The target is the probable L-asparaginase (ansA) from Deinococcus radiodurans.

Target sequence: MPASLPRLALIHTGGTIASRPSPDGRGLTPQTPPALPGLEGVQVSEHQPFNLPSPHVTPAHMQQLAHLIEQLAGGHDAVVVTHGTDTLEETAFFLHLCLPAGLPVVLTGSMRHAEEVSWDGPGNLLDAAQVALCPQTAGRGPLVVFGGDIFDARTVTKVHTSAVDAFGGYPGPIGRIDRTAAGPQVHYFARPEPRPTFRPVTLERRVEILYAYAGWQGEGYAGALERADGLVIAALGTGNLPPELLPLIAATDKPVVLATRTHAGPILPVYGYAGGGATLVEAGAIPASFLNAHKARLLLLVLLNLGASREDIRRVFTQGVF

Starting minibinder sequence: SDETLRRLIWEAIYLIYTALRLLDKGDPQTAIKMLQEALDTAQDAISEAEELGNPDLIEYAKDLVEYAQELLEEARQRLE

Folding the sequences together gives this model.
């Protein structure tokens, strides 16, 4: 029997989309989330597990959100999540790793608040809901919708601090939603890819990020390694580091993952000089594939909490199974 | 033991992933062999998780079994 109406869960977590200027002039403060513009023929339930600016969101909050989405899956056809934009891409990637691909989950937010001229909250929210309910969205896992672009959770990133079209990433969006006289049109130009779902019970492990720069001699490395169960280094270019890091990486059994501080492109371990990416991988470093440093950190965190060995972690990162 | 359970879970994952790549490359016969081994490994993981009394890991191992079974059905259909 066909279902009567589609059922959408709308989950609010905070951010500029749920904020307005305080009356005392001290800046933006959390407020009531925006109403979803009228969506005819859709039953909407609303949920608010937390109301945080995105810099306050942690992996524990992301796991709480994943659990709520799993609880809602049996009663809903799609989920939309509103989220602050500074860490939205990390929450999207965490959900990508930890939720099955079947239920559409679309994350969005806004760059402007409700009192600004031409604020982007209602458009992004309506677009997210319509993408989430689109039949072609099923099986793609969590997506980010922003400014009419549809982004893969693995690659999406905030690329501008203040522009309304603040989201991008390499290689770019995987689809679009456009509005026509006949209604919304959703187009995808990438296929979904199969991947495992990772289900850590706890998130007690620690992963720290170090950032490489010209003249870095490994300051902070020993302390970070002592505190953490694994490290991510935002390395130079295709995955290169100053030569002082080579013996340090060779000396540990803990996973050290190489991401790049470069804005786009994969780790390519091809340079053979001391500290070149080929020498680092030979010494045991793990290339992060296309993941930026903070997404590589989330993947490493999830794998460590599942008890993965360093070799298991290497296989996941290098074979691209995420 | 926890170590045994971890080994079983990760081997099942890698067998499933290997099979997915084989299906994508048009080798369903080899994929079926990998998926049957993945199914057996994930079933052993269920037994180990039950002995340890960890309901979340029991559920995770059951999800791996279900996924392997779905992919086996798809792989066998490609041989027809």
């Amino acid at each position: 029997m066909p279902a009567s109406l589609p059922r959408l869960a709308l989950i609010h977590t905070g951010g500029t989309i749920a904020s307005r200027p305080s009356p005392d002039g001290r800046g933006l403060t959390p407020q009531t989330p925006p109403a979803l513009p009228g969506l005819e023929g859709v039953q909407v339930s609303e949920h608010q597990p937390f109301n945080l600016p995105s810099p306050h969101v942690t992996p524990a909050h992301m796991q709480q959100l994943a659990h709520l989405i799993e609880q809602l899956a049996g009663g809903h056809d799609a989920v939309v999540v509103t989220h602050g934009t500074d860490t939205l891409e990390e929450t999207a990637f965490f959900l990508h790793l930890c939720l099955p691909a079947g239920l559409p989950v679309v994350l969005t937010g806004s760059m402007r608040h409700a009192e600004e001229v031409s604020w982007d909250g209602p458009g992004n929210l309506l677009d997210a809901a319509q993408v989430a309910l689109c039949p072609q969205t099923a099986g793609r896992g969590p997506l980010v919708v922003f400014g009419g672009d549809i982004f893969d959770a693995r690659t999406v990133t905030k690329v501008h601090t203040s522009a309304v079209d603040a989201f991008g990433g390499y290689p770019g969006p995987i689809g679009r939603i456009d509005r026509t006289a006949a209604g919304p049109q959703v187009h995808y130009f990438a296929r979904p890819e199969p991947r495992p779902t990772f289900r850590p019970v706890t998130l007690e492990r620690r992963v720290e990020i170090l950032y490489a720069y010209a003249g870095w001699q490994g300051e902070g490395y020993a302390g970070a390694l002592e505190r953490a169960d694994g490290l991510v280094i935002a390395a130079l270019g295709t995955g290169n580091l100053p030569p002082e890091l080579l013996p340090l990486i060779a000396a540990t059994d803990k996973p050290v993952v190489l991401a790049t501080r470069t804005h786009a492109g994969p780790i390519l371990p091809v340079y053979g000089y001391a500290g070149g990416g080929a020498t680092l991988v030979e010494a045991g470093a793990i290339p992060a594939s296309f993941l930026n440093a903070h997404k590589a950190r989330l993947l490493l965190l999830v794998l460590l909490n599942l008890g993965a060995s360093r070799e298991d972690i290497r296989r996941v990162f290098t074979q691209g199974v995420f | 033991s926890d170590e045994t359970l971890r080994r079983l879970i990760w081997e099942a994952i890698y067998l499933i992933y290997t099979a997915l790549r084989l299906l994508d490359k048009g080798d369903p016969q080899t994929a079926i062999k990998m998926l049957q081994e993945a199914l057996d490994t994930a079933q052993d993981a269920i037994s180990e998780a039950e002995e340890l009394g960890n309901p979340d890991l029991i559920e995770y191992a059951k999800d791996l079994v279900e996924y392997a079974q779905e992919l086996l059905e798809e792989a066998r259909q490609r041989l027809e």

All structures here are models, and every effect on binding is a computed estimate that no experiment has tested.

The first mutant is Y67->W, in binder helix 3, where the tyrosine only grazes target P194 and R195. The modelled interaction gets slightly weaker, so the starting design remains the baseline. The mutant cannot be placed reliably, which leaves the cause open.

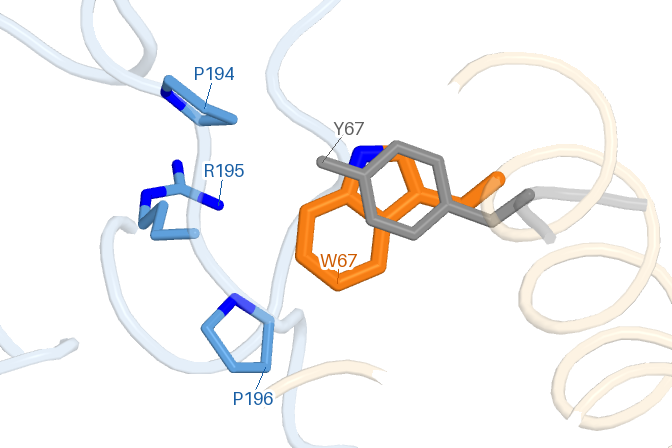
Y67->W near target P194, R195 and P196, with the old side chain in gray, the new one in orange and target residues in blue. Throughout, dashed lines are the polar contacts of just the one model drawn; only those that persist from model to model count as bonds in the text.

W10->M replaces a helix 1 tryptophan lying against target F198, L303, L306, A308 and D312. Predicted affinity is about the same, and the baseline keeps W10. Methionine retains only L306, A308 and D312, and binder I13 and Y14 lose contacts, but binder R6 gains hydrogen bonds to the target backbone at N305 and L306, which may compensate.

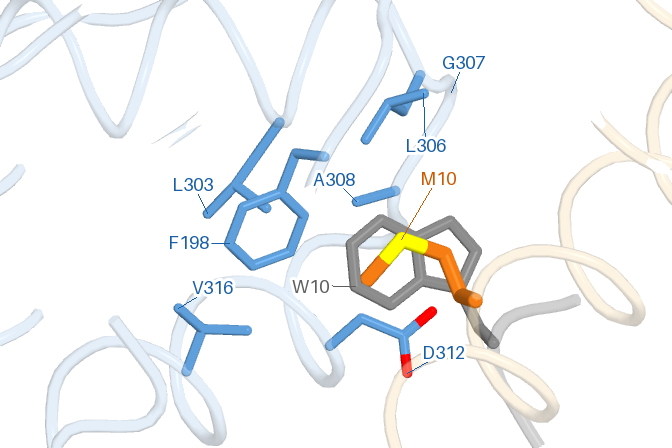
W10->M among target F198, L303, L306, A308 and D312.

Y14->F removes the hydroxyl from a helix 1 tyrosine that touches target D312, R315 and V316 and hydrogen-bonds to the D312 backbone. This is expected to enhance affinity greatly, and the mutant becomes the baseline. F14 keeps those neighbors and adds target V321, while binder W10 reaches target V316. A nonpolar ring probably settles against the valines well enough to outweigh the lost hydrogen bond.

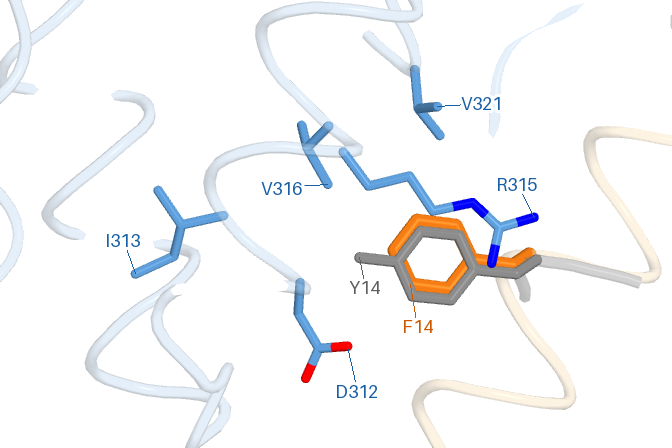
Y14->F beside target D312, R315, V316 and V321.

Y17->F/L20->K alters helix 1, where Y17 contacts target R195, P196 and V321 and hydrogen-bonds to the G320 backbone, and L20 rests on target P194. The pair is computed to be unfavorable and is dropped. Both new side chains touch P194, but F17 cannot make the hydrogen bond. That loss or the added charge beside proline could be responsible; the mutant does not separate them.

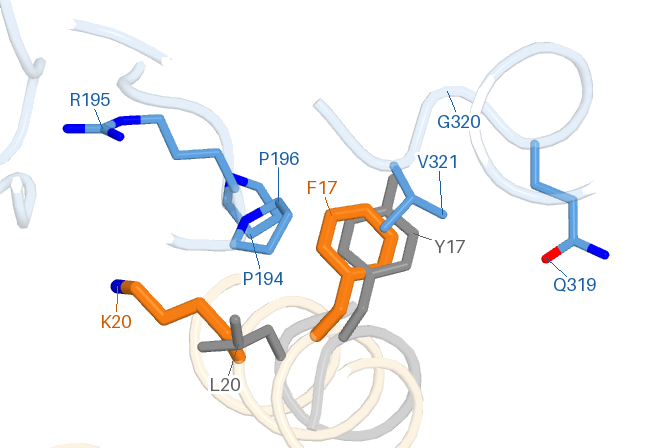
Y17->F/L20->K with target P194 to P196 and Q319 to V321.

L20->F puts an aromatic ring in place of the same binder leucine on target P194. The substitution is expected to hurt, so L20 stays. Phenylalanine still touches P194, but binder F14 loses target V321, and the hydrogen bond from binder Y17 moves from target G320 to Q319. The larger side chain may nudge helix 1 out of position.

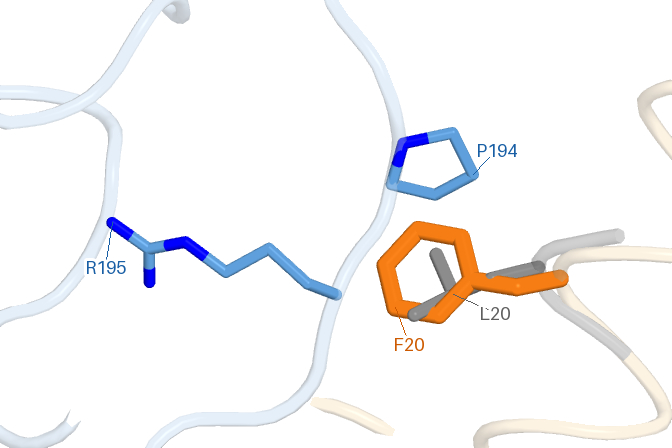
L20->F next to target P194 and R195.

W10->F/Y60->L spans helices 1 and 3. W10 covers the target patch around F198, L303 and V316 and hydrogen-bonds to the L306 backbone; Y60 touches target R199 and L306 and hydrogen-bonds to the T197 backbone. The modelled interaction gets weaker, and the baseline is unchanged. Both hydrogen bonds disappear, F10 misses F198 and V316, and L60 keeps only L306. Either smaller side chain could account for the decline.

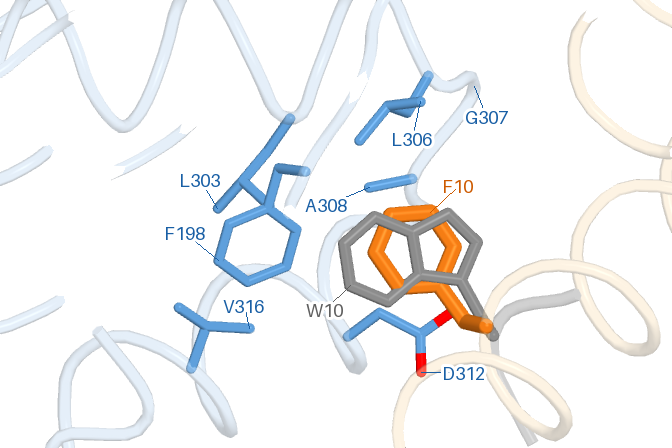
The W10->F substitution among target F198, L303, L306, A308, D312 and V316.

In Y17->W/L20->I, the outgoing residues are again the tyrosine bonded to target G320 and the leucine on target P194. Together the substitutions are computed to be favorable, and both enter the baseline. W17 lies against target R195, G320 and V321, and I20 against P194 and R195. Elsewhere, binder R7 forms a salt bridge with target D312, and binder Y67 hydrogen-bonds to the target R195 backbone. A better fit across these target loops is plausible, though this mutant alone credits neither substitution.

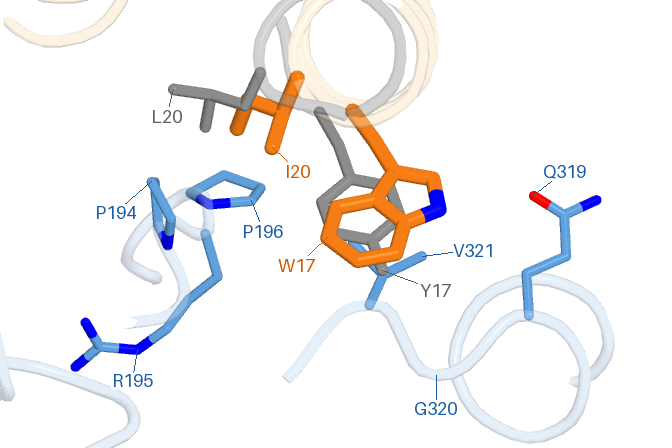
Y17->W/L20->I with target P194 to P196 and Q319 to V321.

T18->R changes a helix 1 threonine that has no persistent contact with the target. It is expected to reduce affinity and is not kept. Arginine finds no lasting partner either, and binder W17, I20 and Y67 lose interactions with target R195. Repulsion from target R315 may contribute, although the contacts show no direct cause.

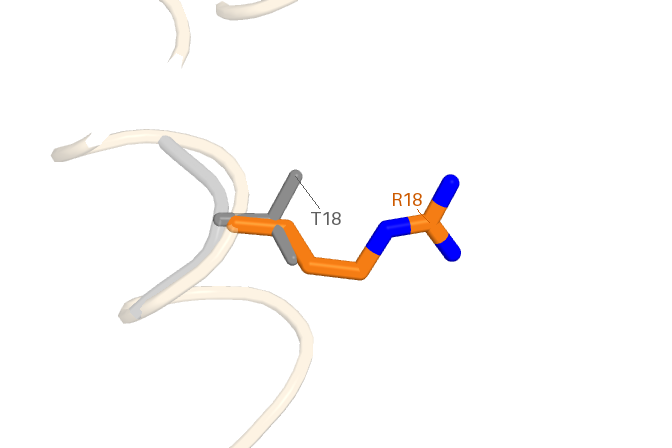
T18->R, with no target residue near enough to be drawn.

Y60->F takes the hydroxyl off the helix 3 tyrosine that hydrogen-bonds to the target T197 backbone and leans on F198, R199 and L306. The modelled interaction gets much weaker, so Y60 stays. There is no trustworthy pose from which to read new contacts, but the result suggests that this hydrogen bond is an important anchor.

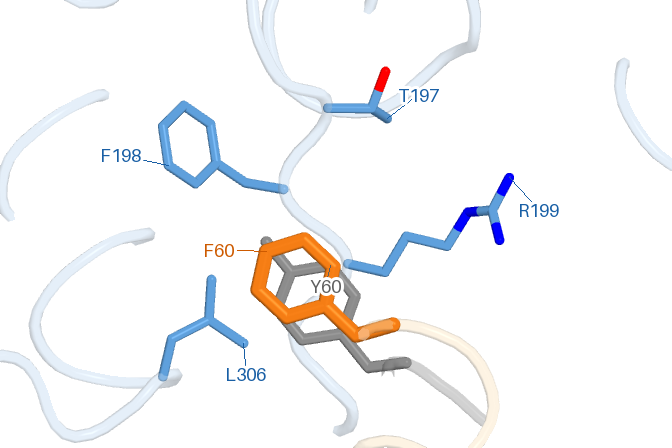
Y60->F beside target T197, F198, R199 and L306.

T18->D places a short acidic side chain where the binder threonine has no steady partner. The change is computed to be unfavorable and is left out. D18 does form a salt bridge with target R315, but binder I13, W17 and I20 lose target P196, R195 and P194, respectively. Reaching the arginine with so short a side chain may pull helix 1 out of register with that loop.

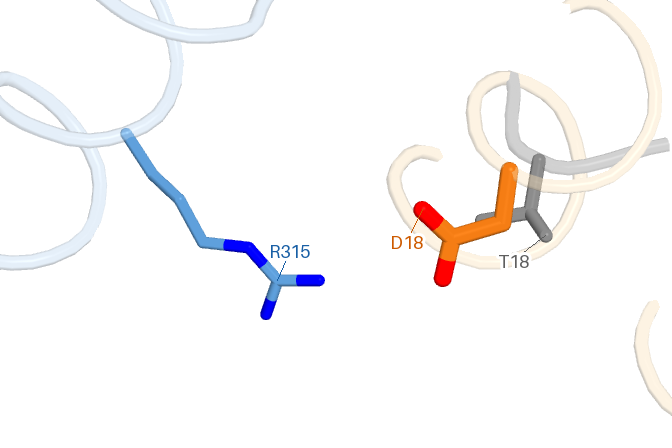
T18->D and target R315.

T18->E gives the same unengaged binder position an acid one methylene longer. This substitution is expected to help, and it joins the baseline. E18 also pairs with target R315, and only the contact between binder W17 and target R195 is lost. Since both acids make the salt bridge, the difference is probably reach: glutamate can make it while leaving the nearby packing largely intact.

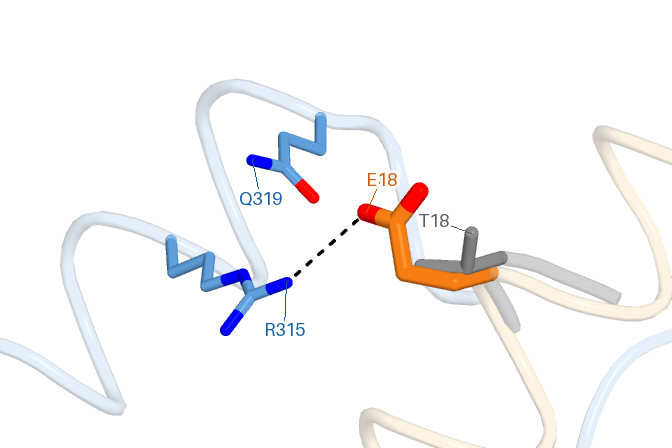
T18->E with target R315 and Q319.

W17->Y restores the starting residue where the binder tryptophan now touches target P196, G320 and V321. The reversal is expected to reduce affinity sharply, and the baseline keeps W17. Tyrosine contacts target R195, P196 and V321 but not G320; binder I13 loses target P196 and F198, and binder I20 loses R195. This single substitution shows that W17 matters in this modelled background, perhaps because its broad ring holds neighboring residues in place.

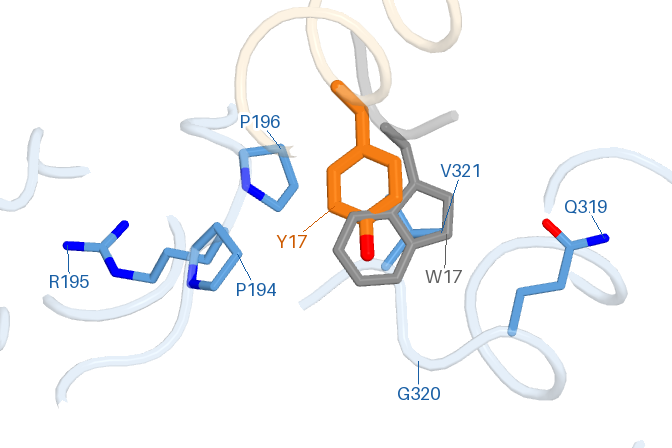
W17->Y with target P194 to P196 and Q319 to V321.

W10->V shrinks the binder residue that spans target F198, L303, L306, A308, D312 and V316. It is computed to be strongly unfavorable and is not carried forward. Valine reaches only A308 and D312 and cannot hydrogen-bond to the L306 backbone. Given that methionine is tolerated in an earlier baseline, the patch seems to need a long hydrophobic side chain more than aromaticity itself.

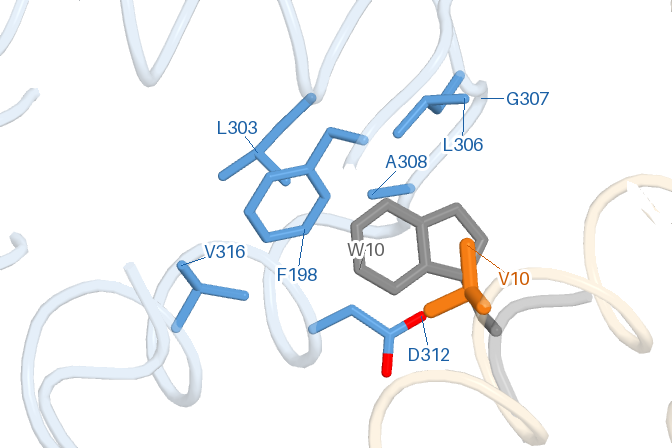
W10->V among target F198, L303, L306, A308, D312 and V316.

R7->H/E59->Y replaces the helix 1 arginine paired with target D312 and a helix 3 glutamate that just brushes target R199. The modelled interaction gets far weaker, and neither substitution is kept. H7 has no stable target contact, Y59 touches target V201, and binder I13 and W17 lose some packing. The missing salt bridge is a plausible cause, but the bulky tyrosine could also shift the binder.

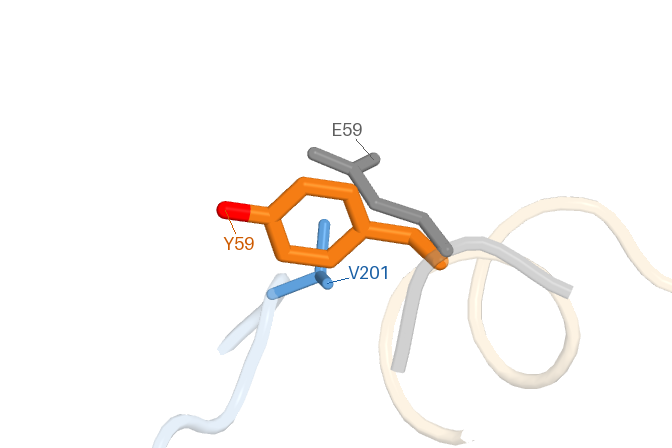
The E59->Y substitution near target V201, with the old binder laid onto the new pose.

The best design of the series is Y14->F/Y17->W/T18->E/L20->I. Its interface is predicted with confidence, and its modelled interaction is much stronger than that of the starting design.

Final sequence: SDETLRRLIWEAIFLIWEAIRLLDKGDPQTAIKMLQEALDTAQDAISEAEELGNPDLIEYAKDLVEYAQELLEEARQRLE

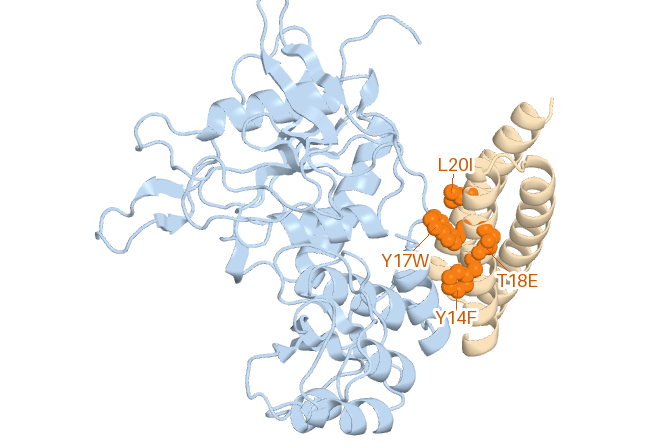
The whole final complex, with the target in pale blue, the binder in pale orange and side chains that differ from the start as orange spheres.

The predictions favor a binder with a hydrophobic helix 1 face flanked by charged residues. That face has a long hydrophobic side chain at position 10 for the patch around target L306, I13 on target P196 and F198, phenylalanine at 14 beside target V316, and tryptophan at 17 between target P196 and V321. Isoleucine at 20 fits against target P194, though its own effect is not isolated. At the edges, binder E18 pairs with target R315 and binder R7 with target D312. On helix 3, the models favor tyrosine at 60 for its hydrogen bond to the target T197 backbone, accompanied by binder D63 pairing with target R199 and binder Y67 bonding to the target R195 backbone.

The same predictions argue against a short side chain such as valine at binder position 10, tyrosine at 14 or 17, arginine or aspartate at 18, and phenylalanine at 20 or 60. They favor judging each polar group by its setting: a hydroxyl is better absent at 14 but present at 60, and a salt bridge from 18 appears to pay only when the surrounding packing survives.